The starting design is a 71-residue helical minibinder aimed at small ribosomal subunit protein uS9 from Cytophaga hutchinsonii. Its second, third and fourth helices lie against the target. All structures and outcomes here come from a computer model, so they are plausible predictions that have not been measured.

Target sequence: MEVLNAIGRRKTSVARVYLQSGKGSIVVNGLDFKTYFKTEPLQISVESPLNLVAEAGKYDINVNVQGGGVTGQAEAIRLGIARALVLVNSEFKSPLRKEGLMTRDSRMVERKKYGKRKARKRFQFSKR

Starting binder: ESELERRRREHEESMARRLGQESPEMRAAIRFHLREYHLSESRIRSLAALSVRQQRIALRFMLRNYRRAQQ

Structure prediction before any mutation:
């Protein structure tokens, strides 16, 4: 199985998820996810898409996550894992979305586009 | 029987009973996932933390996966 990757975003958190066949390892920023996330609710949140579709233990998942707080990061990872699972089997999309595990992240820090600025433009319409 | 094996069996029976599943095939499907994927105690606990509705969804996928593995 090739390495599948997906991105999950939540608030200002961005998670890059890399999923491949394996033994059920989840590594976040170089640490086991249970070392990275200290509370059981966060750990359950990260694992929940895998448990919902009975795919726990089948993959090794490596995550690079940055930005936001621990709750936002856990939710971004959950979304990224859910998206990667849909790449494995599109049948997973409906139950993951229905159970609230595939929600779109809110806005990232954006780069605004604003008018170019260049020389002022003046156009004369044909007369009124 | 190791402690992990006992907890797997207890969880298998708890999930089957909670959802009214008495089918030998469903019990085998649950066992297949708990044993073949080397699930740790914490993963077994996380699976048990799903709502009843979510556990029913998971059981359907477990059954499908088990049946495909038997082909």
């Amino acid at each position: 199985m090739e390495v599948l990757n997906a991105i999950g975003r939540r608030k200002t958190s961005v998670a890059r998820v890399y999923l491949q066949s394996g033994k059920g390892s989840i590594v976040v920023n170089g640490l086991d996810f249970k070392t990275y996330f200290k509370t059981e609710p966060l750990q359950i949140s990260v694992e929940s898409p895998l448990n919902l579709v009975a795919e726990a233990g089948k993959y090794d998942i490596n995550v690079n996550v940055q930005g936001g707080g621990v709750t936002g990061q856990a939710e971004a990872i959950r979304l990224g894992i859910a998206r990667a699972l849909v790449l494995v089997n599109s049948e997973f999309k409906s139950p993951l979305r229905k159970e609230g595990l595939m929600t779109r992240d809110s806005r990232m820090v954006e780069r605004k586009k604003y008018g170019k600025r260049k020389a002022r433009k003046r156009f004369q319409f044909s007369k009124r | 029987e190791s402690e992990l094996e006992r907890r797997r069996r207890e969880h298998e029976e708890s999930m089957a009973r909670r959802l009214g599943q008495e089918s030998p095939e469903m019990r085998a499907a649950i066992r297949f996932h708990l044993r073949e994927y080397h699930l740790s105690e914490s993963r077994i606990r996380s699976l048990a933390a799903l709502s009843v509705r979510q556990q029913r969804i998971a059981l359907r996928f477990m059954l499908r996966n088990y049946r495909r593995a038997q082909q």

On binder helix 2, H33 and Y37 rest against the target's A54–K58 loop. Helix 3 reaches target K34, I44, E47 and N51. Helix 4 covers a hydrophobic patch formed by target L52, V53, F92 and P95, while its R53 and R64 form salt bridges with target E99 and E91. Each variant is built on the best design so far, called the baseline, and compared with it.

Problem: Binder L50, in the loop between helices 3 and 4, leans on target N51. What does L50→M do?

Solution: The edit is predicted to diminish binding, so leucine stays. Methionine touches target L52 instead of N51, and several nearby contacts shift. The branched, less flexible leucine may hold this turn in place better.

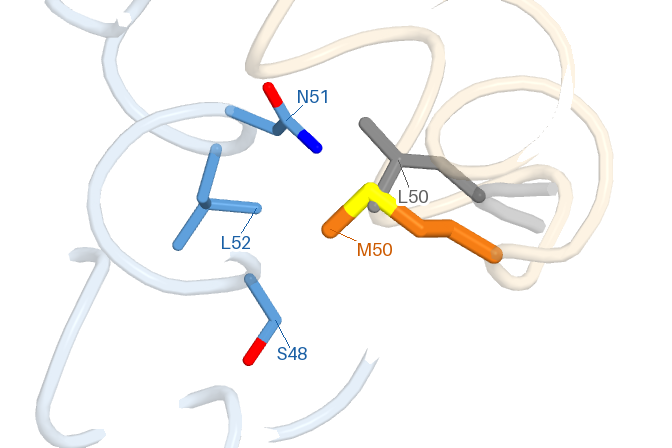
L50→M near target S48, N51 and L52, with the old side chain gray, the new one orange and target residues blue. Each close-up shows one of several predicted models, with close polar atoms joined by dashes; the description keeps to bonds found in a majority of the models.

Problem: Binder Y37, on helix 2, lies against G57 and K58 of the target loop. How does Y37→R fare?

Solution: Predicted affinity increases, and this variant becomes the baseline. Arginine keeps those contacts, adds target E55, and hydrogen-bonds to the backbone of A54 and A56, despite sitting near the positive K58. A bulky aromatic ring may be a poor fit for this loop, so the gain could owe as much to removing tyrosine as to the new bonds.

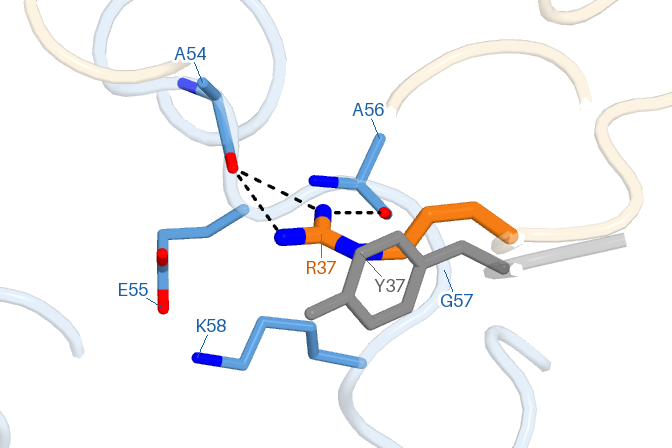
Y37→R beside the target loop from A54 to K58.

Problem: Binder R8 on helix 1 and M26 on helix 2 make no lasting contact with the target, while loop residue L39 touches target A56. What comes of combining R8→Y, M26→E and L39→A?

Solution: The combination is computed to be favorable, and all three edits are carried forward. None of the new side chains holds on to the target. Binder S46 gains a hydrogen bond to target N51, while binder R43 leaves target G24 and E47 to settle on A56. Trimming L39 may make room for that move, but no single edit can be credited.

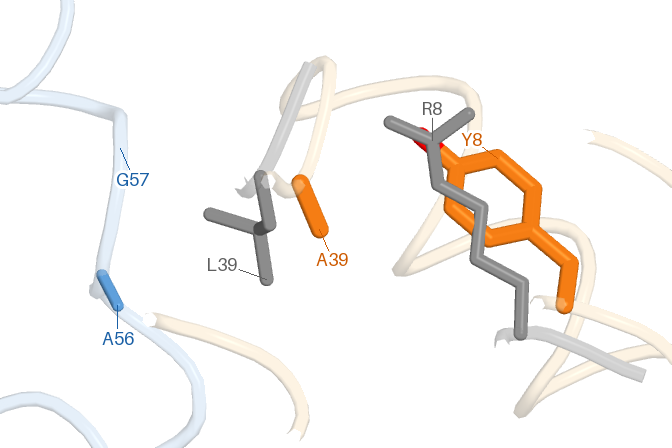
L39→A and R8→Y, shown with target A56 and G57.

Problem: Binder Q21 sits in a loop, with no stable partner on the target. Does Q21→E make a difference?

Solution: The variant scores about level with the baseline and is set aside. Glutamate finds no partner either, which probably explains why the added charge matters so little.

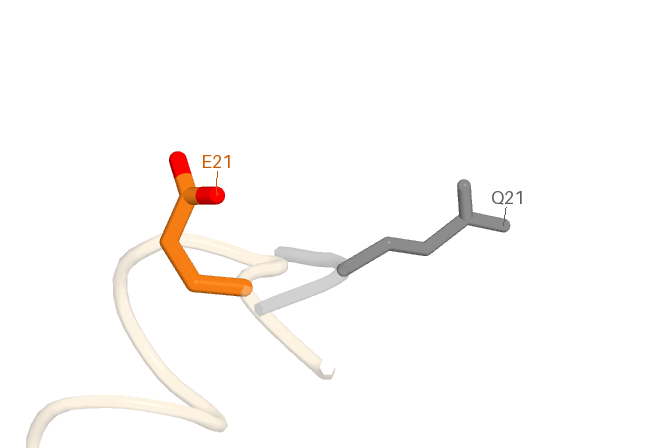
Q21→E, with no target residue near enough to draw.

Problem: Binder R53, on helix 4, lies along target E99 and forms a salt bridge with it. What happens with R53→Y?

Solution: Predicted affinity decreases, and arginine is retained. Tyrosine still touches E99 and hydrogen-bonds to target K98, but the salt bridge is gone. Binder S46 also loses its bond to target N51, and binder A58 its packing against target L52. Perhaps accommodating the tyrosine hydroxyl pulls other parts of the interface out of line.

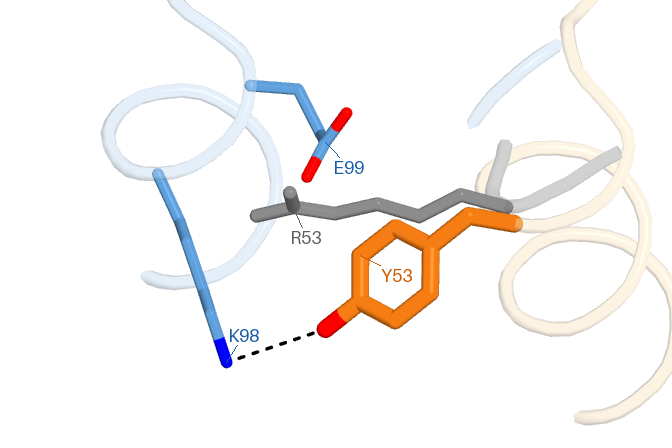
R53→Y next to target K98 and E99.

Problem: Binder A58, on helix 4, nestles against target L52, and their backbones share a hydrogen bond. What is the effect of A58→I?

Solution: This variant scores far below the baseline and is dropped. The model can no longer place the binder with confidence. Where backbones approach so closely, there is probably no room for a larger, branched side chain.

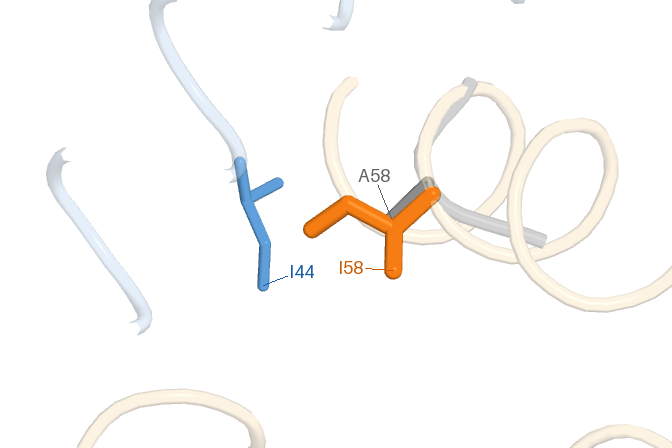
A58→I with target I44, the old binder superimposed on the new pose.

Problem: Binder R45, on helix 3, makes a salt bridge with target E40. How does R45→S compare?

Solution: Predicted binding is essentially unchanged, so the baseline stands. Serine has no lasting target contact, and binder S46 and A58 lose a hydrogen bond to target E47 and packing on L52, respectively. The salt bridge may be worth little, as is common when water competes for the charges.

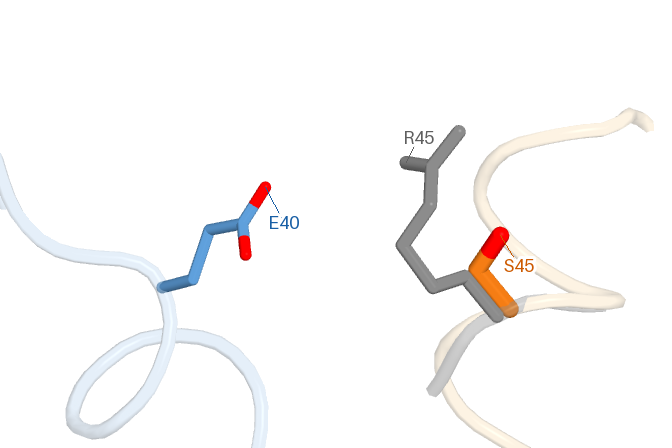
R45→S opposite target E40.

Problem: Back on helix 4, binder R53 still pairs with target E99. What does R53→F bring?

Solution: The edit is computed to be roughly neutral and is not adopted. Phenylalanine lies against target K98 and E99, while binder R43 returns from target A56 to G24 and E47. Those contacts may offset the lost salt bridge. Since phenylalanine is tyrosine without the hydroxyl, the comparison suggests that the hydroxyl caused the earlier setback.

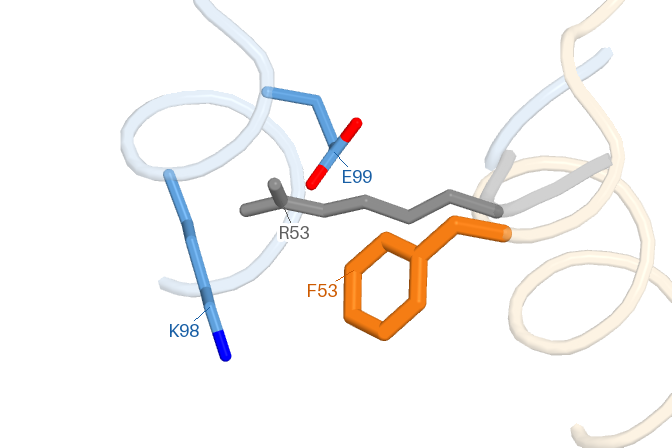
R53→F alongside target K98 and E99.

Problem: Binder loop residue E22 has no regular target contact, and R37 bonds to the target loop's backbone. Binder Q54, on helix 4, touches target L52 and hydrogen-bonds to E99. What follows from E22→D, R37→T and Q54→F together?

Solution: The trio is far inferior by the score, and none of it is kept. Aspartate stays clear of the target, and threonine touches target A56 and K58 without the backbone bonds. Phenylalanine gives up E99 to lie among target S48, N51, L52 and L101, while helix 3 loses its links to target E40 and, through S46, to N51. A large ring replacing polar Q54 is a plausible culprit, though this variant cannot separate the edits.

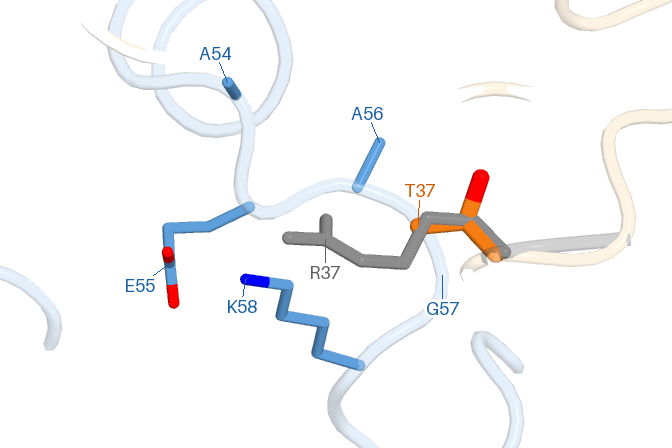
R37→T against target A54, E55, A56, G57 and K58.

Problem: Binder R37 hydrogen-bonds to the backbone of target A54 and A56 and rests on E55, G57 and K58. What does R37→S do on its own?

Solution: Predicted affinity holds about steady, and arginine remains. Serine only grazes target A56 and G57, while binder N65 picks up a hydrogen bond to the backbone of target A54. Arginine's bonds therefore look replaceable, which suggests that much of the earlier gain came from losing tyrosine.

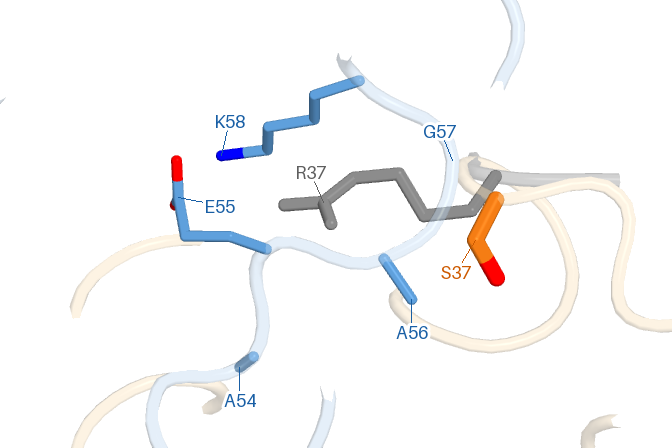
R37→S by the target's A54–K58 loop.

Problem: Binder H11, on helix 1, makes no persistent contact with the target. How does H11→F turn out?

Solution: It is predicted to boost binding slightly and joins the baseline. Phenylalanine does not engage the target either, and binder A58 loses its packing against target L52. The contacts do not explain this small gain.

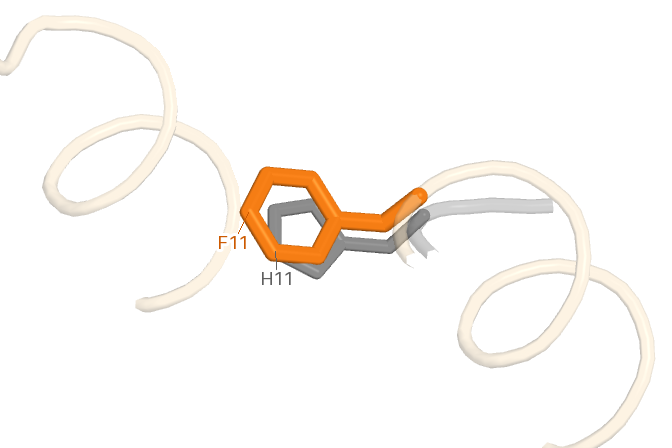
H11→F, with no target residue within drawing range.

Problem: In this baseline, binder R45 keeps its salt bridge to target E40. What results from R45→N?

Solution: The two designs are about equal by the score, so R45 stays. Asparagine merely brushes E40. As with serine, the charge pair appears to be dispensable.

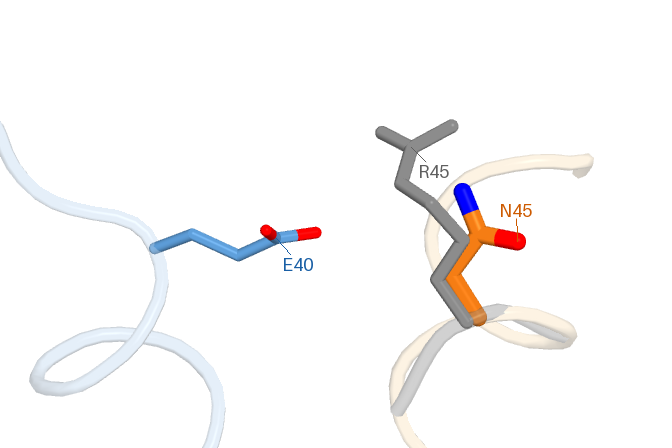
R45→N facing target E40.

Problem: Binder R37 bonds to the target loop, R43 on helix 3 touches target A56, and F61 on helix 4 covers target V53, F92 and P95. Where do R37→S, R43→Q and F61→I lead?

Solution: Together they are computed to be unfavorable, and the baseline holds. Serine and glutamine only skim the loop. Isoleucine touches target V53 and A54 but misses F92 and P95, and binder A58 loses its backbone bond to target L52. R37→S alone was about neutral on the previous baseline, so suspicion falls on the other edits, particularly the loss of the ring over the hydrophobic patch, though neither is tested alone.

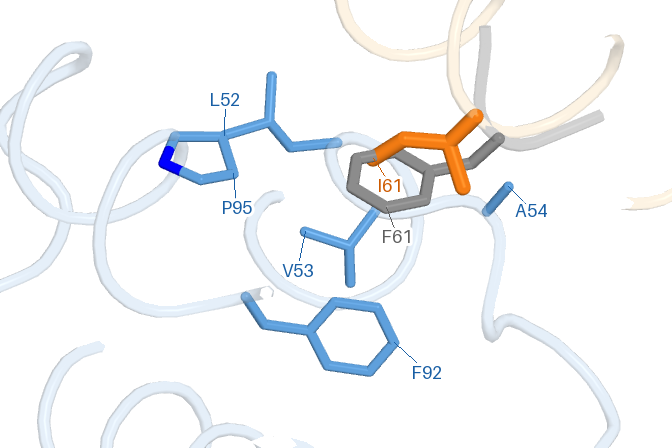
F61→I among target L52, V53, A54, F92 and P95.

Problem: Binder R45 pairs with target E40, binder Q54 contacts target L52 and E99, and binder N65, on helix 4, lightly meets target A54 and E55. What do R45→K, Q54→F and N65→F do together?

Solution: Predicted affinity decreases sharply, and the variant is discarded. The model finds no reliable binding arrangement, leaving no new contacts to interpret. Position 45 has tolerated other edits, making the added rings likelier causes. Q54→F appears in both of the combinations that fall far behind, but never by itself.

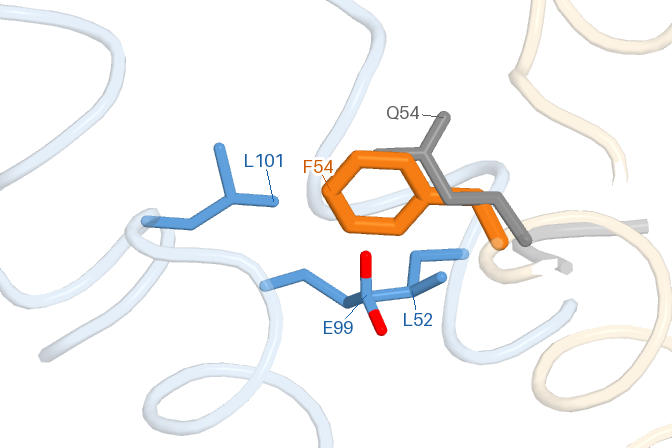
Q54→F with target L52, E99 and L101.

The best design overall carries R8→Y, H11→F, M26→E, Y37→R and L39→A. It scores far above the starting design, and its interface is modelled with confidence.

Final binder: ESELERRYREFEESMARRLGQESPEERAAIRFHLRERHASESRIRSLAALSVRQQRIALRFMLRNYRRAQQ

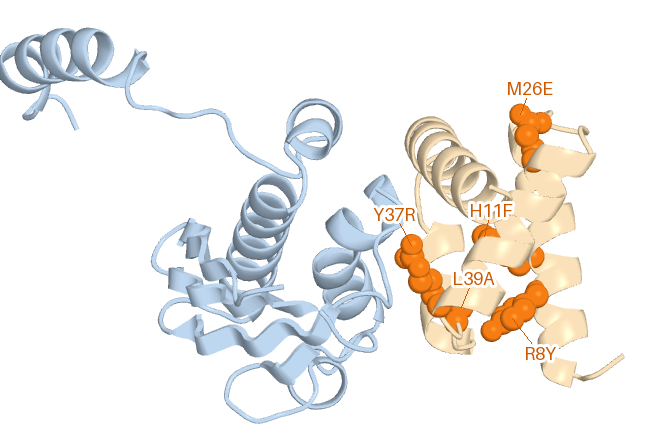
The final complex, with the target pale blue, the binder pale orange and side chains that differ from the start as orange spheres.

Against this target, the predictions favor a close-fitting helix 4. That means a small alanine at binder position 58 beside target L52, and probably a polar glutamine at 54 for target E99 and an aromatic ring at 61 over target V53, F92 and P95. Binder I57 and R64 add hydrophobic packing and a salt bridge, though neither is varied. Position 53 accepts arginine or phenylalanine, and the nearby loop prefers leucine to methionine at 50.

Elsewhere the predictions are more permissive. Binder position 37 does about equally well with arginine or serine against the target loop. Helix 3 supplies hydrogen bonds from S42 and S46 to target K34 and E47, while its charge at 45 appears optional. The things to avoid, by these predictions, are tyrosine at 37 or 53, extra bulk at 58 and, less certainly, large rings at 54 or 65.